Client: How does an antibody grip a helical surface where a hydrophobic patch is ringed by acidic side chains? The target is a hemerythrin domain-containing protein from Thermithiobacillus.

Target: METLQAAFIEDHHRADALFEAARQAIGAGDWALAQEHFSAFRRGIENHMRVEETFLFPAFEGAPGNADDPLTHILRKGHKDLRAFFEEVLEAILSQDAEEALEVMGTVQVILEQHDAKEENELYPAIDGLLQPQSATVLSELAARAA

Starting Fv: VH: QVQLPESGPRLVKPSETLSLTCSVSGESIDSSGQSWTWIRQHPGKGLEWIGNILNPEKTNYSPSLKTRLTISIDTSKNQFYLRLNSATAADTAVYYCARGPGGSRGSPSYNGQLDVWGQGTTVTVSS VL: DIVMTQSPLSLPVTPGEPASISCRSSQSLQRKKPFTLLDWYLQKPGQSPQLLIYLASYLYSGVPDRFSGSGSGTYFTLKISRVEAEDVGVYYCMQRLQSPYTFGQGTKVEIK

Predicted structure:
Amino acid sequence: METLQAAFIEDHHRADALFEAARQAIGAGDWALAQEHFSAFRRGIENHMRVEETFLFPAFEGAPGNADDPLTHILRKGHKDLRAFFEEVLEAILSQDAEEALEVMGTVQVILEQHDAKEENELYPAIDGLLQPQSATVLSELAARAA
Amino acid sequence: QVQLPESGPRLVKPSETLSLTCSVSGESIDSSGQSWTWIRQHPGKGLEWIGNILNPEKTNYSPSLKTRLTISIDTSKNQFYLRLNSATAADTAVYYCARGPGGSRGSPSYNGQLDVWGQGTTVTVSS
Amino acid sequence: DIVMTQSPLSLPVTPGEPASISCRSSQSLQRKKPFTLLDWYLQKPGQSPQLLIYLASYLYSGVPDRFSGSGSGTYFTLKISRVEAEDVGVYYCMQRLQSPYTFGQGTKVEIK
Repeated sequence: METLQAAFIEDHHRADALFEAARQAIGAGDWALAQEHFSAFRRGIENHMRVEETFLFPAFEGAPGNADDPLTHILRKGHKDLRAFFEEVLEAILSQDAEEALEVMGTVQVILEQHDAKEENELYPAIDGLLQPQSATVLSELAARAA
Repeated sequence: QVQLPESGPRLVKPSETLSLTCSVSGESIDSSGQSWTWIRQHPGKGLEWIGNILNPEKTNYSPSLKTRLTISIDTSKNQFYLRLNSATAADTAVYYCARGPGGSRGSPSYNGQLDVWGQGTTVTVSS
Repeated sequence: DIVMTQSPLSLPVTPGEPASISCRSSQSLQRKKPFTLLDWYLQKPGQSPQLLIYLASYLYSGVPDRFSGSGSGTYFTLKISRVEAEDVGVYYCMQRLQSPYTFGQGTKVEIK
């Protein structure tokens, strides 16, 4: 019995593993592997963010009592910033600048951990109730990138 | 839980060396990426960054103190140190140590926010 | 050295009302487009400073959502949406774009 909450948390763990694999590849000087892992990370996390923006944020925003809750505004801003940060990481990988790449990735890791924790603590506990009729569709959309 | 207690003599005579120790507990000071920072606060004044150390070969010092200042690290004792030569009354302050998460290769750049602070120790320079 | 200038230097507040503190740097704190090397600290009475906000706008872990940071380039703002009694103390902005890292003068927030 997979809840949306559990699925989205697990997808964070999957993304974290790819991010770490890219970091390990950079540390080893394997730039082709670093680009491969980081590209896989980006594809997965972009799909994750797209599903949140398409289904989760609107459902939260439309729920009774949430009209003035700033949560999804904060999370949408986080997604915009993360996309810009991912471009900086990719640019550093493509130019084979290990010091810059690892430094930017260290900062992005902290920001992503805090962003993900805010989702896990404040958004995800509500989504199974808010999206019950759409649960199968949302799970399918989240899993689409894995295929 | 990371803690950063400061220790050392609370009274230093003018012209002598001010020496402080920051003891790191709850993590290894040899963990990759952290920066280890000294900050001071003169009585009734604001905060002043003194310098930091990322590894034994990489330190950054405030230019106003650089000629008198040494920051060093001893990974076997999990400590880092402040040494300020030729102390004067102007060095009287509360001294804090602080941690920055740092970059992965000891660079202090994007991730150098001071996220853990010691409790501070007051040093008086007086004859 | 990059000079950090805070305004106001003293800010009397009423609990439940908003508060705003500004910080201006003598040069841009933007190393790359998405990264602004400006942090905010709070020193409560009798305590060590504590991190509130890093990179201009990111709340440190455990910091309440009533705090927010904004700005880029040379002008930055810390806001408290509803001040609480525990928010009193001295607020400092700090730049870490280049050594020496420098703090603003501090803004003393106190209940009036």

Consultant: It has to cover the nonpolar part while leaving the carboxylates solvated or paired. All binding effects here are estimated from modeled structures, with no experimental test. Numbering is sequential along each chain; H: and L: mark the antibody's heavy and light chains, and target residues have no prefix.

Client: What does H:G33K + H:S104N + L:P34L do?

Consultant: It is predicted to strengthen binding and becomes the working design. In CDR-L1, L:Pro34 rests against Phe85 and Glu88, whereas leucine covers Ala84 and Phe85, a plausibly better nonpolar match. H:Lys33 finds no steady partner and H:Asn104 only grazes Leu102, but no single change can be credited.

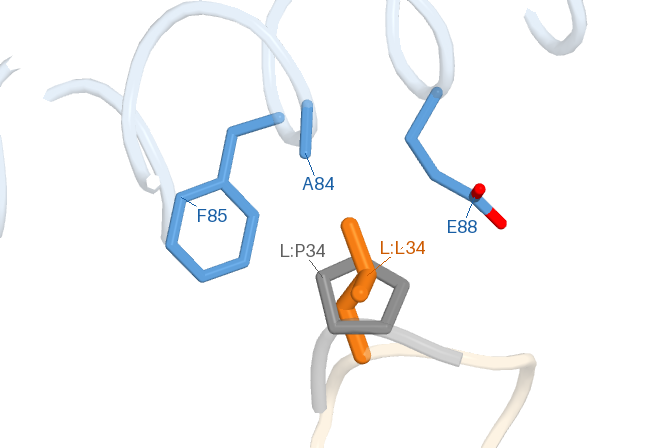
L:P34L beside Ala84, Phe85 and Glu88, with the old side chain gray, the new one orange and target residues blue. Dashes in these pictures mark polar contacts in a single prediction; a bond that most other predictions lack is treated as absent in the text.

Client: What about H:N111Q + L:F35Y + L:L55W?

Consultant: Predicted affinity falls sharply. In the working design, H:Asn111 hydrogen-bonds to the Gly106 backbone, L:Phe35 covers Phe85, Val104 and Thr107, and L:Leu55 skims Thr107 and Ile111. Three larger side chains may crowd this area, but the mutant cannot be placed reliably enough to tell.

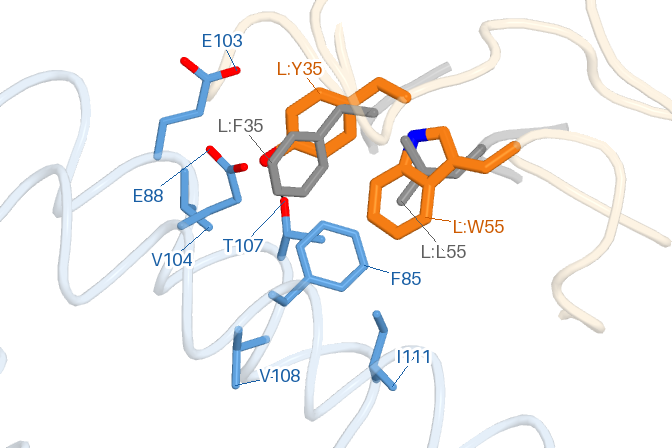
L:F35Y + L:L55W near Phe85, Val104, Thr107 and Ile111.

Client: And L:K32T alone?

Consultant: Predicted binding is weaker. L:Lys32 forms a salt bridge with Glu100, while threonine merely brushes Glu88. Losing a charge pair without a replacement probably accounts for the cost.

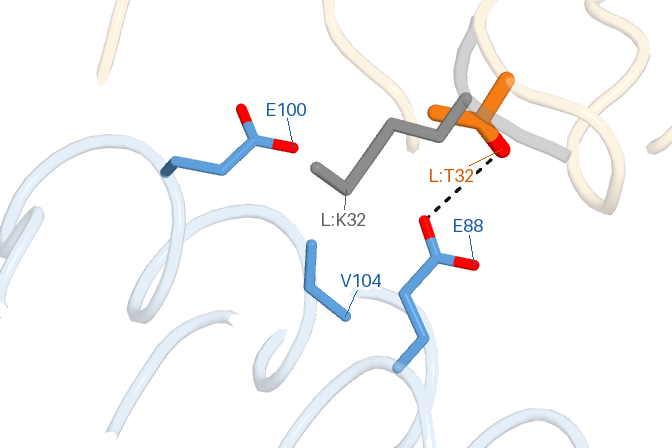
L:K32T with Glu88, Glu100 and Val104.

Client: How does H:S32D + H:P101N + L:F35I fare?

Consultant: Predicted affinity rises, and all three changes carry forward. Two largely idle positions gain polar partners: H:Asp32 in CDR-H1 pairs with Arg23, and H:Asn101 in CDR-H3 hydrogen-bonds to Glu113. The smaller L:Ile35 keeps Phe85 and Thr107 but releases Val104. Together, the gains seem to outweigh the hydrogen bonds H:Tyr110 loses to Glu100 and Glu103.

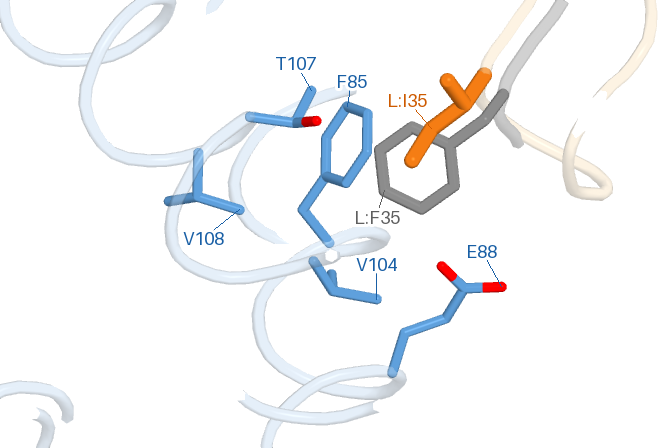
L:F35I with Phe85, Val104 and Thr107.

Client: What happens with H:D32Q + H:N101F + H:Q113Y?

Consultant: This mutant is far inferior by the score. Both new rings reach Val110, but neutral H:Gln32 loses the Arg23 salt bridge, and H:Phe101 lies against Glu113 with no hydrogen bond to offer. Added packing apparently cannot replace those polar pairs.

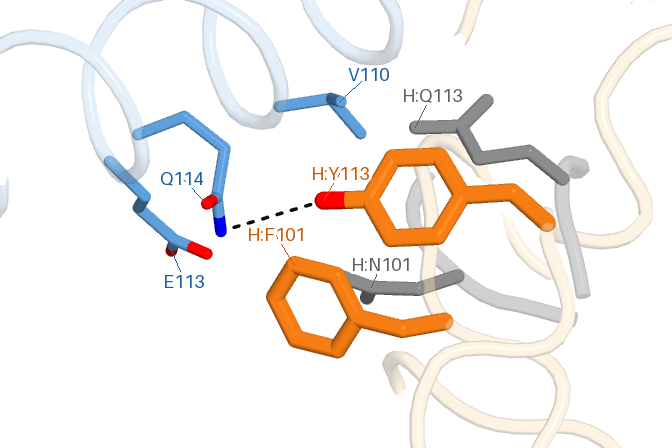
H:N101F + H:Q113Y beside Val110, Glu113 and Gln114.

Client: And the framework change L:Y54Q?

Consultant: Predicted binding is about the same, so tyrosine stays. Its ring lies on Val110 and Gln114; glutamine instead touches Ile111 and hydrogen-bonds to Gln114. With contacts also gained and lost elsewhere, the trade looks even.

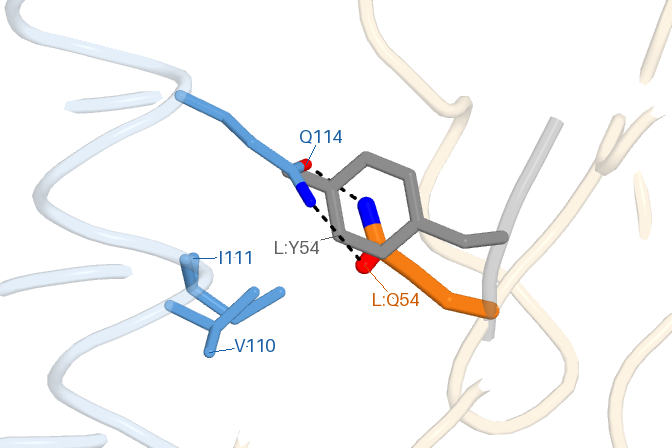
L:Y54Q with Val110, Ile111 and Gln114.

Client: What comes of H:D32S + H:N101E + L:L34P?

Consultant: It is predicted to weaken binding greatly. No trustworthy arrangement emerges, so the explanation is tentative. The two reversions remove the side chains that engage Arg23 and Ala84, and H:Glu101 could be repelled by Glu113.

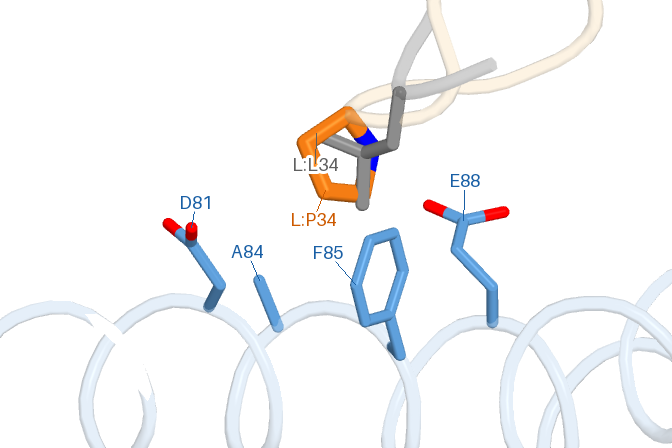
L:L34P near Ala84, Phe85 and Glu88.

Client: How about H:G106N + H:Q113Y + L:I35S?

Consultant: Predicted affinity falls steeply, although H:Asn106 reaches Leu102 and H:Tyr113 meets Val110. Small, polar L:Ser35 hardly reaches Phe85 and Thr107, probably exposing surface that isoleucine covers. Tyrosine may share the blame, since both mutants carrying H:Q113Y fare poorly.

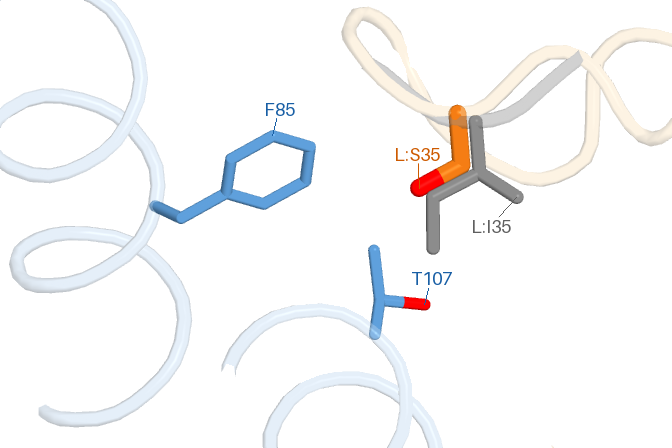
L:I35S beside Phe85 and Thr107.

Client: What does H:Q113V do alone?

Consultant: Predicted binding is stronger, and valine joins the working design. Glutamine only skims Val110, whereas valine settles against it. H:Asn101 also gains contact with Val110, and both it and the H:Lys33 backbone now hydrogen-bond to Gln109. A compact nonpolar residue seems to help its neighbors seat, even though H:Lys33 gives up a salt bridge to Glu20.

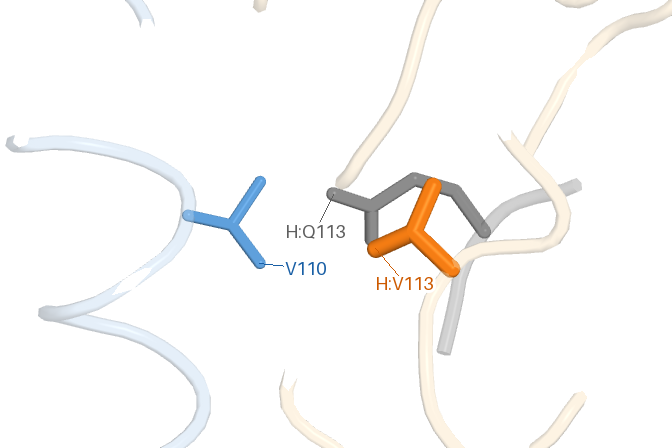
H:Q113V next to Val110.

Client: And L:Y54F + L:L55Q + L:Y58A?

Consultant: That mutant is inferior by the score. L:Phe54 retains its ring contacts and adds Ile111. In CDR-L2, however, alanine loses L:Tyr58's hydrogen bond to Asp81 and its contact with Ile111, while polar L:Gln55 trades Ile111 for Phe85. Those two changes are the likelier causes.

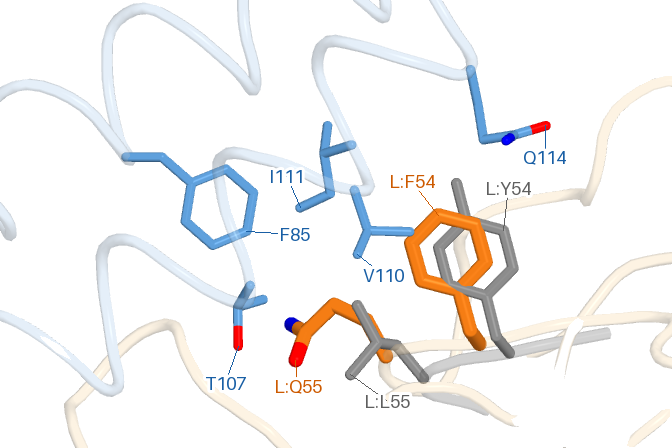
L:Y54F + L:L55Q with Phe85, Thr107, Val110, Ile111 and Gln114.

Client: What does L:K32T do in the present working design?

Consultant: Predicted affinity is essentially unchanged, and lysine stays. Threonine gives up Glu100 and Val104, but this time hydrogen-bonds to Glu88, as does the L:Leu34 backbone. That compensation may explain why the same change behaves differently here.

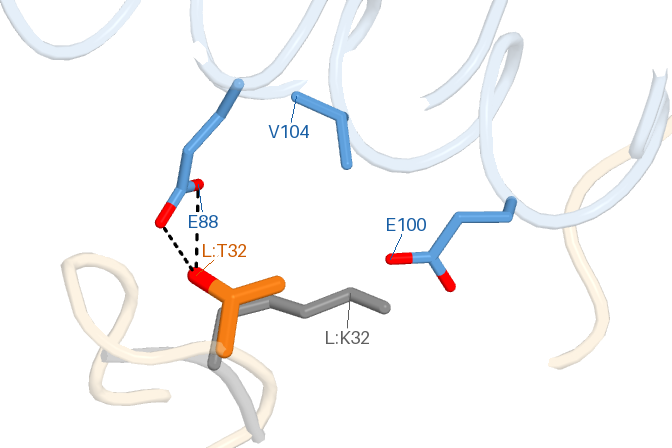
L:K32T among Glu88, Glu100 and Val104.

Client: And H:S109N?

Consultant: It is level by the score and is not kept. Asparagine hydrogen-bonds to Glu103, which serine scarcely contacts. The bond may only repay the cost of taking both groups out of water.

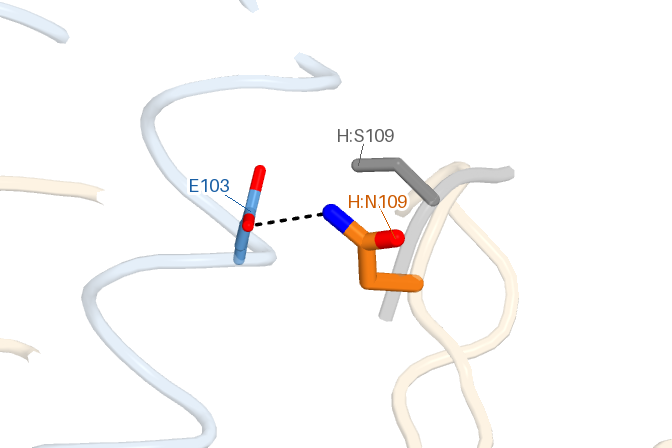
H:S109N beside Glu103.

Client: What follows from H:N101G + H:V113I + L:Y58F?

Consultant: Predicted binding is much weaker. Glycine loses the hydrogen bonds to Gln109 and Glu113, and H:Ile113, though larger than valine, makes less contact with Val110. L:Phe58 still packs but lacks the hydroxyl that bonds to Asp81. Any of these losses could contribute.

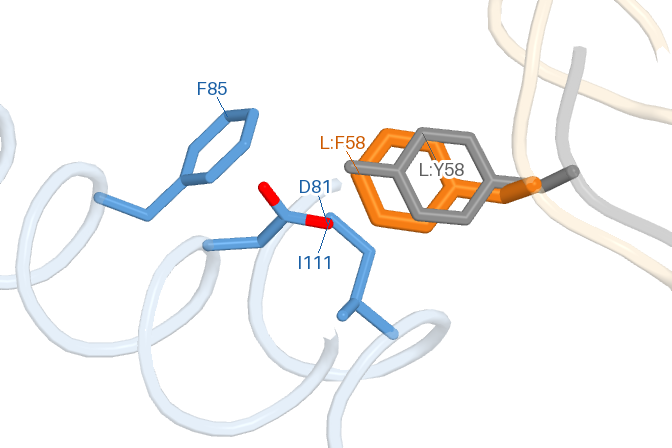
L:Y58F with Asp81, Phe85 and Ile111.

Client: How does H:G102L + H:S107N + L:L34W compare?

Consultant: Predicted affinity falls a long way. H:Leu102 adds bulk without firm contact, H:Asn107 loosens serine's hold on Glu103, and L:Trp34 exchanges Ala84 for a hydrogen bond to Glu88. H:Asn101 also loses Gln109 and Val110, suggesting that CDR-H3 is displaced.

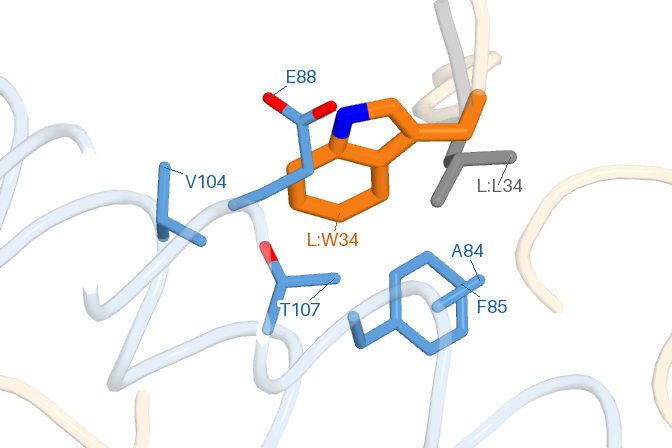
L:L34W near Ala84, Phe85 and Glu88.

Client: What about H:Q34Y + H:N101R + L:Y60F?

Consultant: It is predicted to weaken binding. H:Arg101 makes a salt bridge with Glu113, but this position and H:Lys33 both lose Gln109, and H:Val113 leaves Val110. H:Tyr34 has no steady partner, while L:Phe60 keeps Gln114. Arginine may be too long here despite its complementary charge.

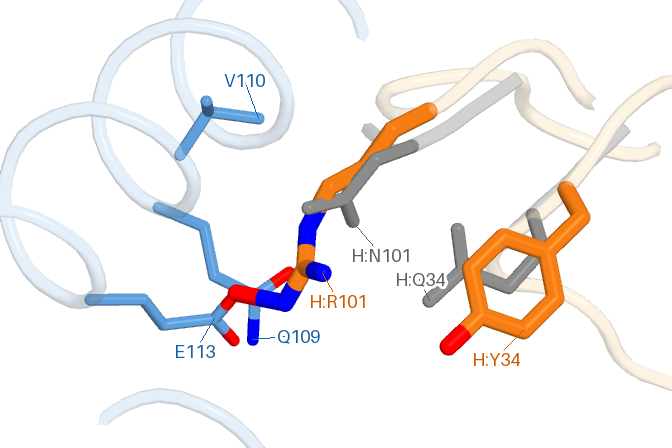
H:N101R + H:Q34Y with Gln109, Val110 and Glu113.

Client: And H:D32E + H:G102T + L:Y60Q?

Consultant: Predicted binding is weaker. H:Glu32 keeps the charge yet loses Arg23, so side-chain length may matter. H:Lys33 shifts from Arg23 and Gln109 to Glu113, H:Thr102 adds no firm contact, and L:Gln60 replaces ring packing against Gln114 with a hydrogen bond.

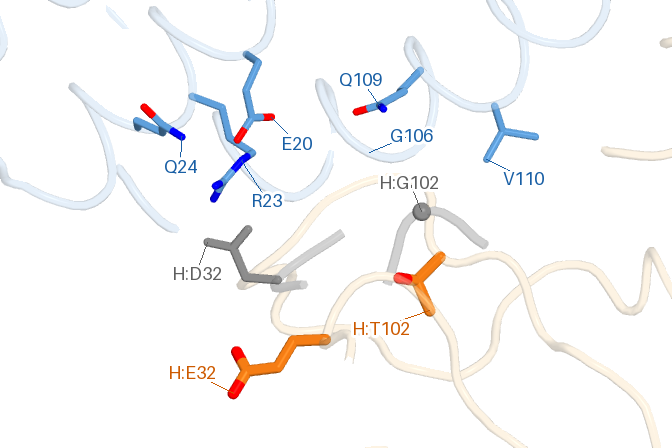
H:D32E + H:G102T near Glu20, Arg23, Gly106, Gln109 and Val110.

Client: Which design is best overall?

Consultant: The one carrying H:S32D + H:G33K + H:P101N + H:S104N + H:Q113V + L:P34L + L:F35I. Its predicted binding is far stronger than the starting design's, and its interface is modeled with confidence.

Final Fv: VH: QVQLPESGPRLVKPSETLSLTCSVSGESIDSDKQSWTWIRQHPGKGLEWIGNILNPEKTNYSPSLKTRLTISIDTSKNQFYLRLNSATAADTAVYYCARGNGGNRGSPSYNGVLDVWGQGTTVTVSS VL: DIVMTQSPLSLPVTPGEPASISCRSSQSLQRKKLITLLDWYLQKPGQSPQLLIYLASYLYSGVPDRFSGSGSGTYFTLKISRVEAEDVGVYYCMQRLQSPYTFGQGTKVEIK

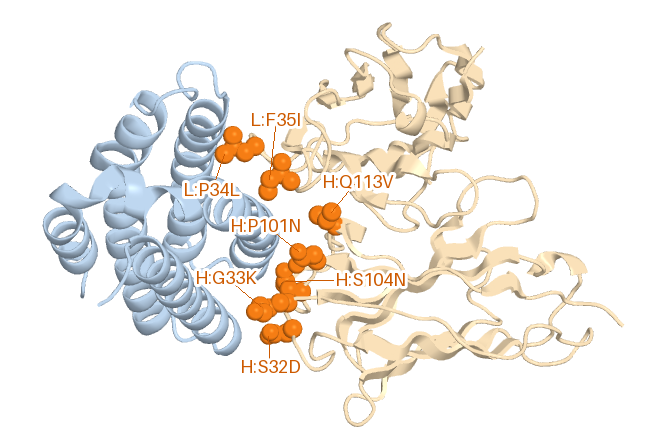
The whole final complex, with the target pale blue, the binder pale orange and side chains that differ from the start as orange spheres.

Client: So what does this target want from a binder?

Consultant: The predictions favor moderately sized aliphatic side chains on the nonpolar patch: L:Leu34 on Ala84 and Phe85, L:Ile35 on Phe85 and Thr107, L:Leu55 on Thr107 and Ile111, and H:Val113 on Val110. Around it, they favor polar groups of suitable reach: H:Asp32 for Arg23, H:Asn101 for Gln109 and Glu113, L:Tyr58 for Asp81, and a residue such as L:Lys32 that engages a nearby glutamate. Only the valine's gain is isolated; most other preferences are inferred from combined changes.

They disfavor mutants that add bulk at H:Gly102 or put tyrosine in place of H:Val113, shrink L:Ile35 to serine, or break polar pairs without compensation. A new hydrogen bond or salt bridge is no guarantee of higher predicted affinity, especially when neighboring contacts are lost.